# Substitutions in a nanobody against a streptococcal TetR-family regulator

The target, a TetR-family transcriptional regulator from an unclassified Streptococcus: MVERKMSPNSLENLKKSNQEANAITRESLEISLLQLLERKSLSKITISELVHRAGVSRSAFYRNYSSKEEILETIFKRSIQRMLAPLSQYSKKADLYLIWLSLFKAAKKEAYVISLAVDYGMEKLLEQAIFDFLEKRNEAKQKKWELI

The starting nanobody (both chains are numbered sequentially): QVQLVESGGGSVQAGGSLRLSCAASGNTPIISVRGWFRQGPGKEREGVASIRVRRSETYYTDSVKGRFTISQDNAKNTIYLQMNSLKPEDTAMYFCAGQRVALTVGLDPEEVDYWGRGTQVTVSS

Here is the predicted structure of the unmutated complex.
């Protein structure tokens, strides 16, 4: 009997296929959760109806998330990243007013997800992310001053 | 599609109390904030009190703080406005309101998604 050895290309293709399948599963669950939240509260949504709407198995759900609350949290974290990513283009000397104005405009674009996250008590994630961004900016300014 | 129905309006002497109710029915998806507006004779419609349904976070306009209390009974999809120590200047048509997307608990009339028909409150001196 000849032992079959998996080639490096076959192993790489399997890893890529699994990553793509999990990404599709996560996206399907996220879309489905948002659709169900238009009709009922998070506490009333069952895992069974969520996976049924998403077209995934219950085991596929648990491979990707520990809870339906984690899905909403992940959606919100992605919204936060979209709000903060443009701010990385400002120089460290940029006016703080312009940074706040840009953040406000970005928050309007994400208003539905932010409103939903606030309803379920997740707004501290945004508050902390903004605070961390501003604190990191202040530390960089202080380090430059101290080196002079 | 959501319907909001107010009740409990009427006439009362100054110093009296009234309790308004607003029942929500129909396809009642998650409304983020519910509340009350009022419009007095010759005045613009103004926010009175509101509540973030999921968290019971509340807002009151300054002129009613300490006198009015907003509350909810989620089992009945109903909010209430307990109005104590009523004054003639509280005379207005009171409207129930609901907003699906709300970044703050204070309601903006331009962002309200659902309005009730209103109930009249008249406070005589």
């Amino acid at each position: 009997m000849v032992e079959r050895k998996m080639s490096p290309n076959s192993l790489e293709n399997l890893k890529k296929s699994n990553q793509e399948a999990n990404a599709i599963t996560r996206e399907s669950l996220e879309i489905s959760l948002l659709q169900l939240l238009e009709r009922k509260s998070l506490s009333k949504i069952t895992i069974s109806e969520l996976v049924h709407r998403a077209g995934v198995s219950r085991s596929a759900f648990y491979r990707n998330y520990s809870s339906k609350e984690e899905i909403l949290e992940t959606i919100f974290k992605r919204s936060i990243q979209r709000m903060l990513a443009p701010l990385s283009q400002y120089s460290k000397k940029a006016d703080l007013y312009l940074i706040w104005l840009s953040l406000f405009k970005a928050a309007k674009k994400e208003a539905y997800v932010i409103s939903l996250a606030v309803d379920y008590g997740m707004e501290k994630l945004l508050e902390q992310a903004i605070f961390d961004f501003l604190e990191k900016r202040n530390e960089a300014k202080q380090k430059k001053w101290e080196l002079i | 599609q959501v319907q909001l129905v107010e009740s409990g309006g009427g006439s009362v002497q100054a110093g009296g109390s009234l309790r308004l109710s607003c029942a929500a029915s129909g396809n009642t998806p998650i409304i983020s904030v519910r509340g009350w507006f009022r419009q007095g004779p010759g005045k613009e419609r103004e926010g009175v009190a509101s509540i973030r349904v999921r968290r019971s976070e509340t807002y009151y306009t300054d002129s009613v703080k300490g006198r009015f209390t907003i509350s909810q009974d989620n089992a009945k999809n109903t909010i209430y406005l307990q109005m104590n120590s009523l004054k003639p200047e509280d005379t207005a048509m009171y409207f129930c309101a609901g907003q699906r997307v709300a970044l703050t608990v204070g309601l903006d009339p331009e962002e309200v998604d659902y309005w009730g028909r209103g109930t009249q409150v008249t406070v005589s001196s």

All structures and outcomes here are computed rather than measured, and real binding may differ.

## Step 1: Arg54→Ala/Leu103→Lys

Q: Does Arg54→Ala/Leu103→Lys weaken or strengthen the starting binder's predicted grip?

A: It weakens it, leaving no reliable pose. Originally, Arg54 in CDR2 touches target Asp119 and hydrogen-bonds to Tyr120, while Leu103 in CDR3 rests on target Ala111, Ile114 and Ser115. Alanine cannot reach as far, and lysine brings charge to a largely nonpolar patch; either could hurt.

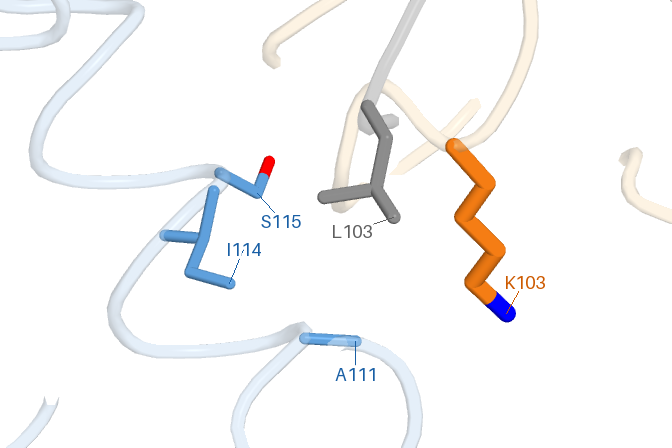
Leu103→Lys overlaid on the earlier pose near target Ala111, Ile114 and Ser115, with the old side chain gray, the new orange and target residues blue. The close-ups each come from a single predicted structure, whose polar contacts are dashed; the text follows the consensus of the predictions, so the two can differ.

## Step 2: Ile30→Phe/Leu103→Ser

Q: What does Ile30→Phe/Leu103→Ser do to modelled binding?

A: It impairs it, and the binder's placement becomes uncertain. Ile30 in CDR1 lies against target Lys40, where a ring may fit poorly. Serine also gives up most of Leu103's nonpolar surface.

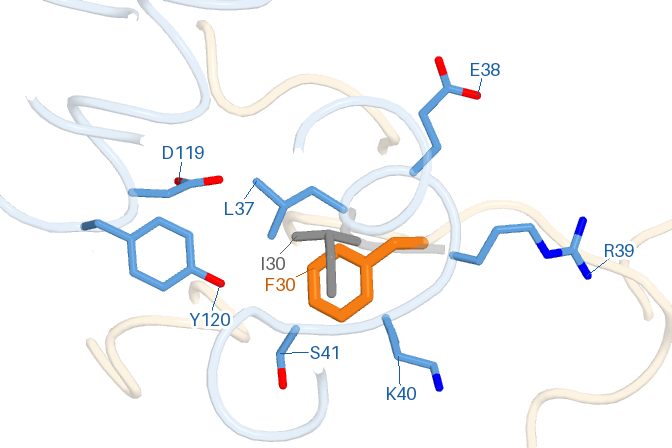
Ile30→Phe beside target Arg39 and Lys40.

## Step 3: Ile30→Phe/Val101→Tyr/Leu103→Val

Q: Is Ile30→Phe/Val101→Tyr/Leu103→Val predicted to bind worse than the current lead?

A: Yes, worse, with no dependable pose. Val101 in CDR3 sits against target Ala111 and Tyr112, where tyrosine may be too large. The binder also regains the ring at 30 and shortens its side chain at 103, so the cause is unresolved.

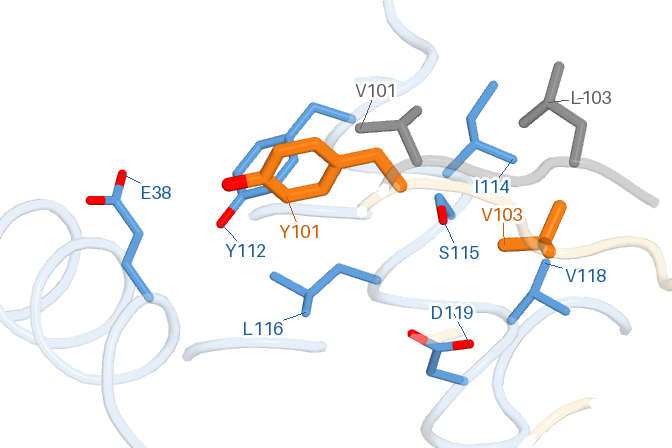
Val101→Tyr/Leu103→Val overlaid on the earlier pose near target Tyr112, Ile114 and Ser115.

## Step 4: Arg52→Tyr/Ala102→Leu

Q: Verdict on Arg52→Tyr/Ala102→Leu?

A: Detrimental in the prediction, which finds no convincing pose. Arg52 in CDR2 touches target Val118 and forms a salt bridge with Asp119, which neutral tyrosine cannot replace. Ala102's backbone hydrogen-bonds to target Ser115, and leucine might crowd that close approach.

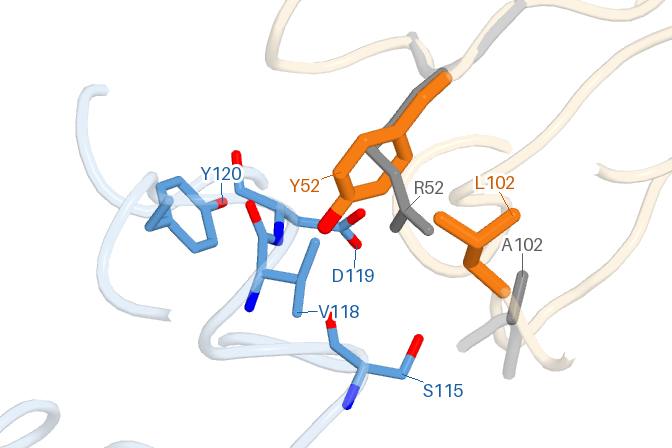
Arg52→Tyr/Ala102→Leu overlaid on the earlier pose near target Ser115, Val118 and Asp119.

## Step 5: Ile30→Val/Ser32→Asp/Leu103→Thr

Q: Does Ile30→Val/Ser32→Asp/Leu103→Thr retain, exceed or fall short of the current lead's computed binding?

A: It falls short, without a settled pose. Ser32 in CDR1 hydrogen-bonds to target Asp119, so aspartate would put two negative charges together. The other substitutions trim the binder's nonpolar surface facing target Lys40 and Ile114.

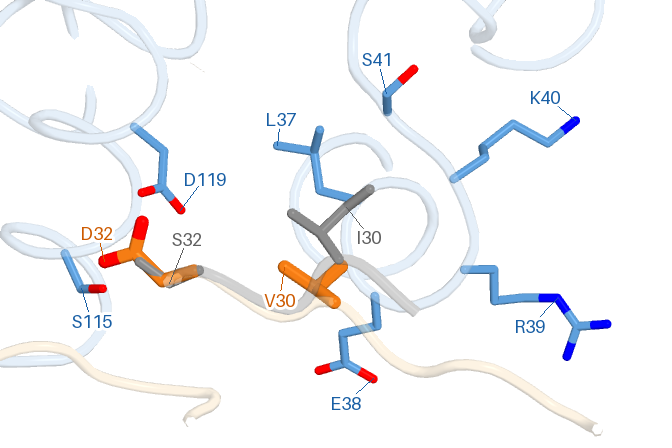
Ile30→Val/Ser32→Asp overlaid on the earlier pose near target Lys40 and Asp119.

## Step 6: Pro29→Ser/Ser32→Val/Ala102→Thr

Q: With Pro29→Ser/Ser32→Val/Ala102→Thr, is predicted binding tighter, looser or the same?

A: Looser, and the docking is uncertain. Pro29 rests on target Arg39 and may stiffen CDR1. Valine lacks the hydroxyl Ser32 offers target Asp119, and threonine adds a branch beside the binder's backbone bond to target Ser115.

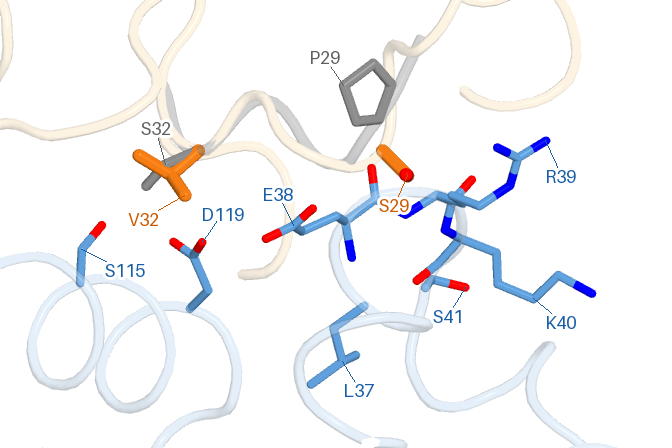
Pro29→Ser/Ser32→Val overlaid on the earlier pose near target Arg39 and Asp119.

## Step 7: Thr28→Tyr/Pro29→Leu

Q: Does Thr28→Tyr/Pro29→Leu strengthen or weaken the modelled grip?

A: It weakens it; no trustworthy pose emerges. Thr28 only grazes target Arg39, while Pro29 leans on it. Two larger side chains, without proline's backbone constraint, may reshape CDR1.

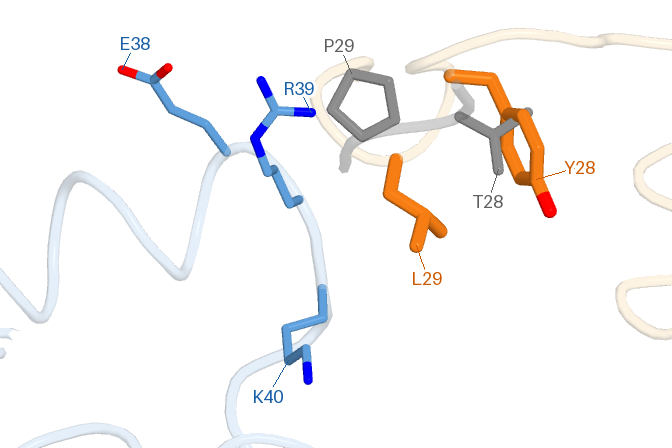
Thr28→Tyr/Pro29→Leu beside target Glu38, Arg39 and Lys40.

## Step 8: Arg52→Trp/Arg54→Asn

Q: How does Arg52→Trp/Arg54→Asn affect expected binding?

A: It impairs it, leaving the pose in doubt. The binder loses two positive charges near target Asp119, including Arg52's salt bridge. Asparagine may also cover target Tyr120 less well.

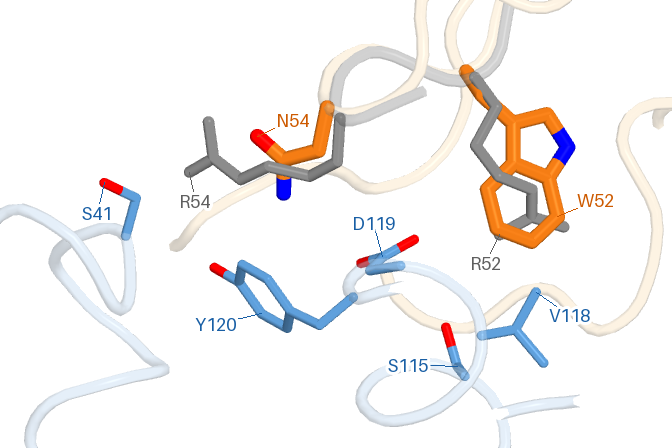
Arg52→Trp/Arg54→Asn near target Val118, Asp119 and Tyr120.

## Step 9: Pro29→Phe/Ala102→Gly

Q: Is Pro29→Phe/Ala102→Gly modelled as a worse binder than the current lead?

A: Yes, worse, with no secure placement. Glycine could still make the backbone bond to target Ser115 but may loosen CDR3. Proline again disappears from beside target Arg39, though never as the only change.

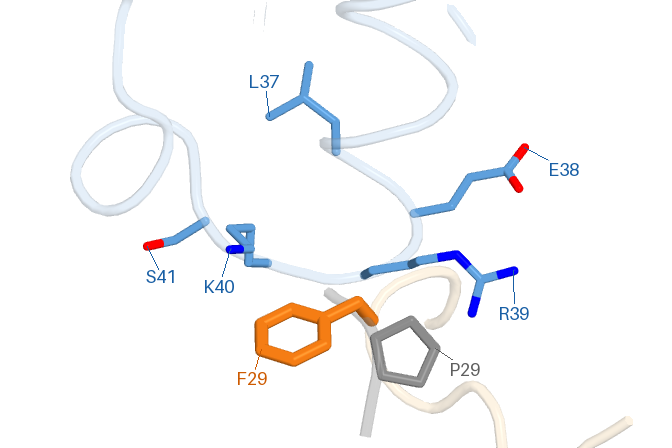
Pro29→Phe beside target Arg39.

## Step 10: Arg54→Ile/Arg55→Glu

Q: What is the verdict on Arg54→Ile/Arg55→Glu?

A: Predicted to be detrimental, with no reliable pose. Arg55 in CDR2 hydrogen-bonds to target Val118's backbone, touches Asp119 and forms a salt bridge with Glu123. Glutamate would probably be repelled there, which could mask whatever isoleucine does at binder position 54.

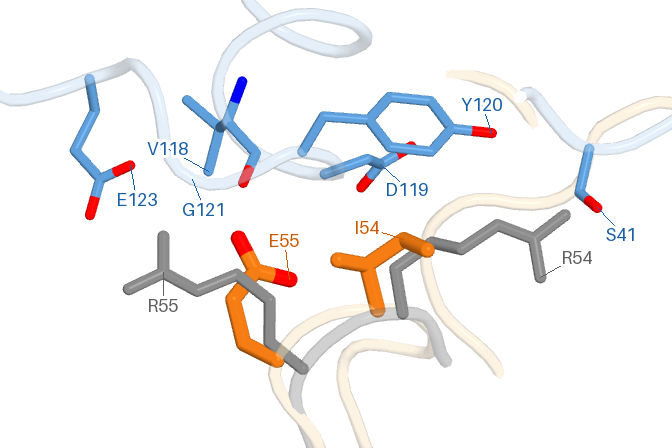
Arg54→Ile/Arg55→Glu overlaid on the earlier pose near target Asp119, Tyr120 and Glu123.

## Step 11: Ser32→Arg/Arg100→Gly

Q: Does Ser32→Arg/Arg100→Gly match, exceed or fall short of the current lead's predicted binding?

A: It falls short, and the pose is unresolved. Arginine at binder position 32 could suit target Asp119, and Arg100 in CDR3 only brushes target Ser115, so contacts explain little. Glycine may make that loop too flexible.

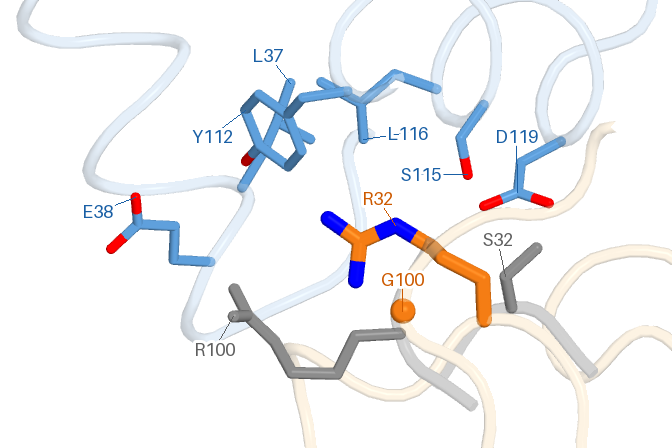
Ser32→Arg/Arg100→Gly near target Ser115 and Asp119.

## Step 12: Arg54→Ile/Val101→Asn

Q: Is computed binding tighter, looser or the same with Arg54→Ile/Val101→Asn?

A: Much tighter, and this becomes the current lead. Ile54 still touches target Asp119 and Tyr120, without arginine's hydrogen bond; its nonpolar side chain plausibly suits the ring. Asn101 keeps valine's contacts with target Ala111 and Tyr112.

Binder Asn27 gains a hydrogen bond to target Arg39, while Ser32 and Ala102 lose theirs to target Asp119 and Ser115. These shifts hardly explain so large a gain, and neither substitution can take sole credit. They do suggest that isoleucine was not the problem in step 10.

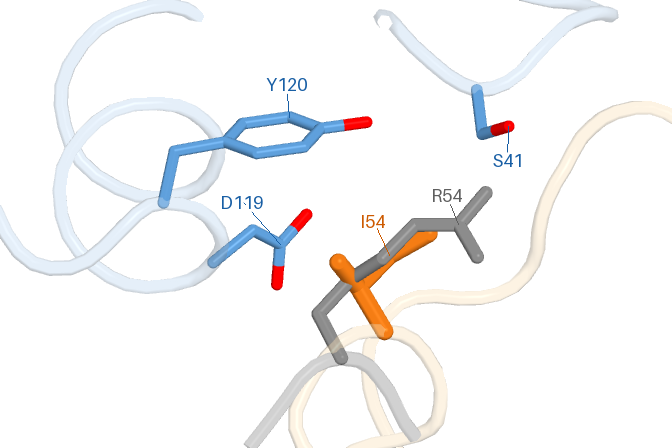
Arg54→Ile beside target Ser41, Asp119 and Tyr120.

## Step 13: Ile54→Val/Arg55→Leu

Q: Does Ile54→Val/Arg55→Leu weaken or strengthen the current lead's predicted grip?

A: It weakens it greatly, leaving no credible pose. Leucine can make neither Arg55's salt bridge to target Glu123 nor its hydrogen bond to target Val118. That seems likelier to matter than shortening Ile54 beside target Tyr120, though the two are not separated.

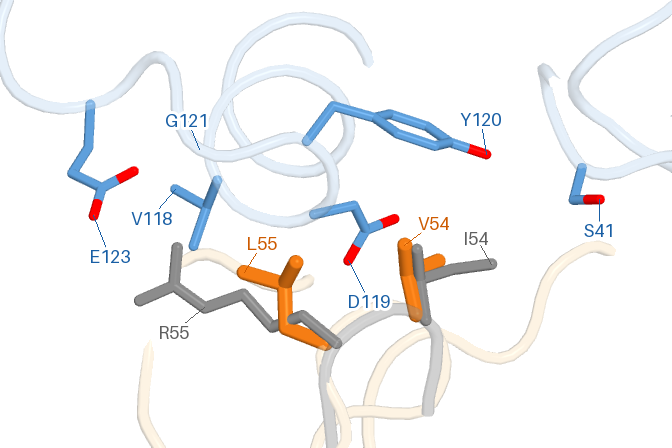
Ile54→Val/Arg55→Leu overlaid on the earlier pose near target Val118, Tyr120 and Glu123.

## Step 14: Ser56→Gly/Leu103→Ile

Q: What does Ser56→Gly/Leu103→Ile do to computed binding?

A: It enhances it, and both substitutions are kept. Binder position 56 makes no lasting contact before or after. Ile103 stays on target Ile114 but loses leucine's contact with Ala111, so contacts do not explain the gain. Unlike earlier replacements at 103, isoleucine preserves both size and nonpolar character.

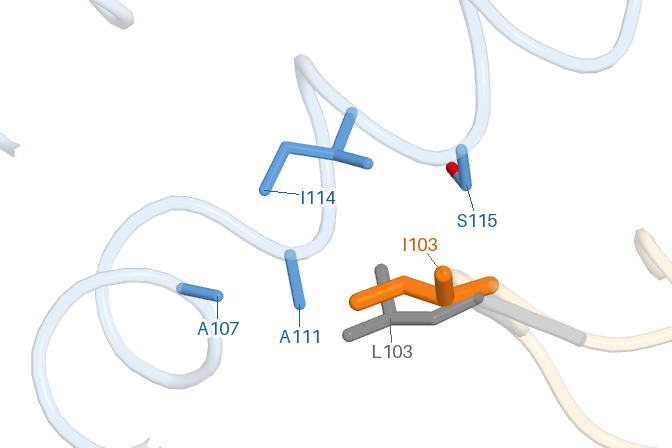
Leu103→Ile near target Ala111 and Ile114.

## Step 15: Ser32→Arg/Arg100→Leu/Gly106→Ser

Q: Is Ser32→Arg/Arg100→Leu/Gly106→Ser expected to bind worse than the current lead?

A: No, better, and all three are kept. Ser32 by now only skims target Ser115, whereas Arg32 forms a salt bridge with target Asp119, hydrogen-bonds to Leu37's backbone and lies against Leu116. Leu100 gives up arginine's faint contact with target Glu38, position 106 has no steady contact either way, and binder Asn27 loses a backbone hydrogen bond to target Arg39.

Arg32 is the likeliest contributor, but it also appears in step 11, so its value may depend on the accompanying residues.

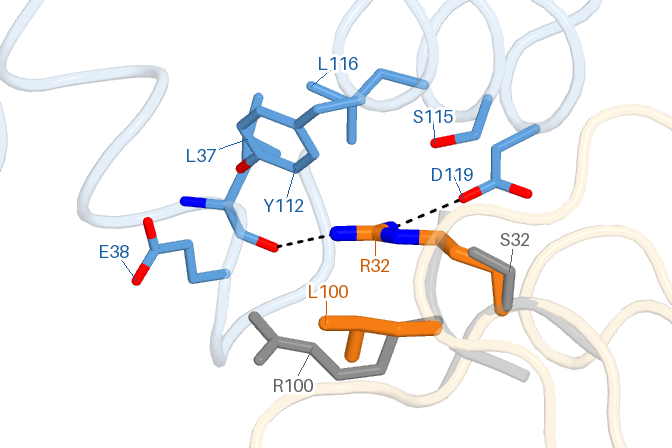
Ser32→Arg/Arg100→Leu near target Leu37, Leu116 and Asp119.

## What this target wants from a binder

The best design carries Ser32→Arg/Arg54→Ile/Ser56→Gly/Arg100→Leu/Val101→Asn/Leu103→Ile/Gly106→Ser. It has a confidently modelled interface and is predicted to bind far better than the starting nanobody.

Its sequence: QVQLVESGGGSVQAGGSLRLSCAASGNTPIIRVRGWFRQGPGKEREGVASIRVIRGETYYTDSVKGRFTISQDNAKNTIYLQMNSLKPEDTAMYFCAGQLNAITVSLDPEEVDYWGRGTQVTVSS

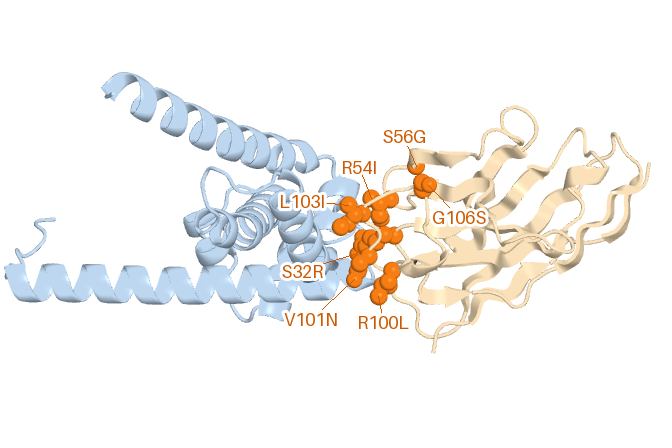
The final complex, with the target pale blue, the binder pale orange and side chains that differ from the start as orange spheres.

The predictions favor arginines at binder positions 32, 52 and 55, the first two pairing with target Asp119 and the third with Glu123. They also hydrogen-bond to the target backbone at Leu37, Ser115 and Val118, respectively.

Around them, the models favor isoleucine at binder position 54 against target Ser41, Asp119 and Tyr120, isoleucine at 103 against target Ile114, and a compact asparagine at 101 against target Ala111 and Tyr112. Binder residues 27 to 30 are best left intact: Asn27 and Thr28's backbone hydrogen-bond to target Arg39, while Ile30 bonds backbone to backbone with target Glu38 and rests on Arg39 and Lys40.

The predictions disfavor acidic binder residues facing target Asp119 or Glu123, loss of Arg52 or Arg55, replacement of Pro29 or Ala102, rings at 30 or 101, and smaller or polar side chains at 103. Since every step combines substitutions, each preference remains an inference.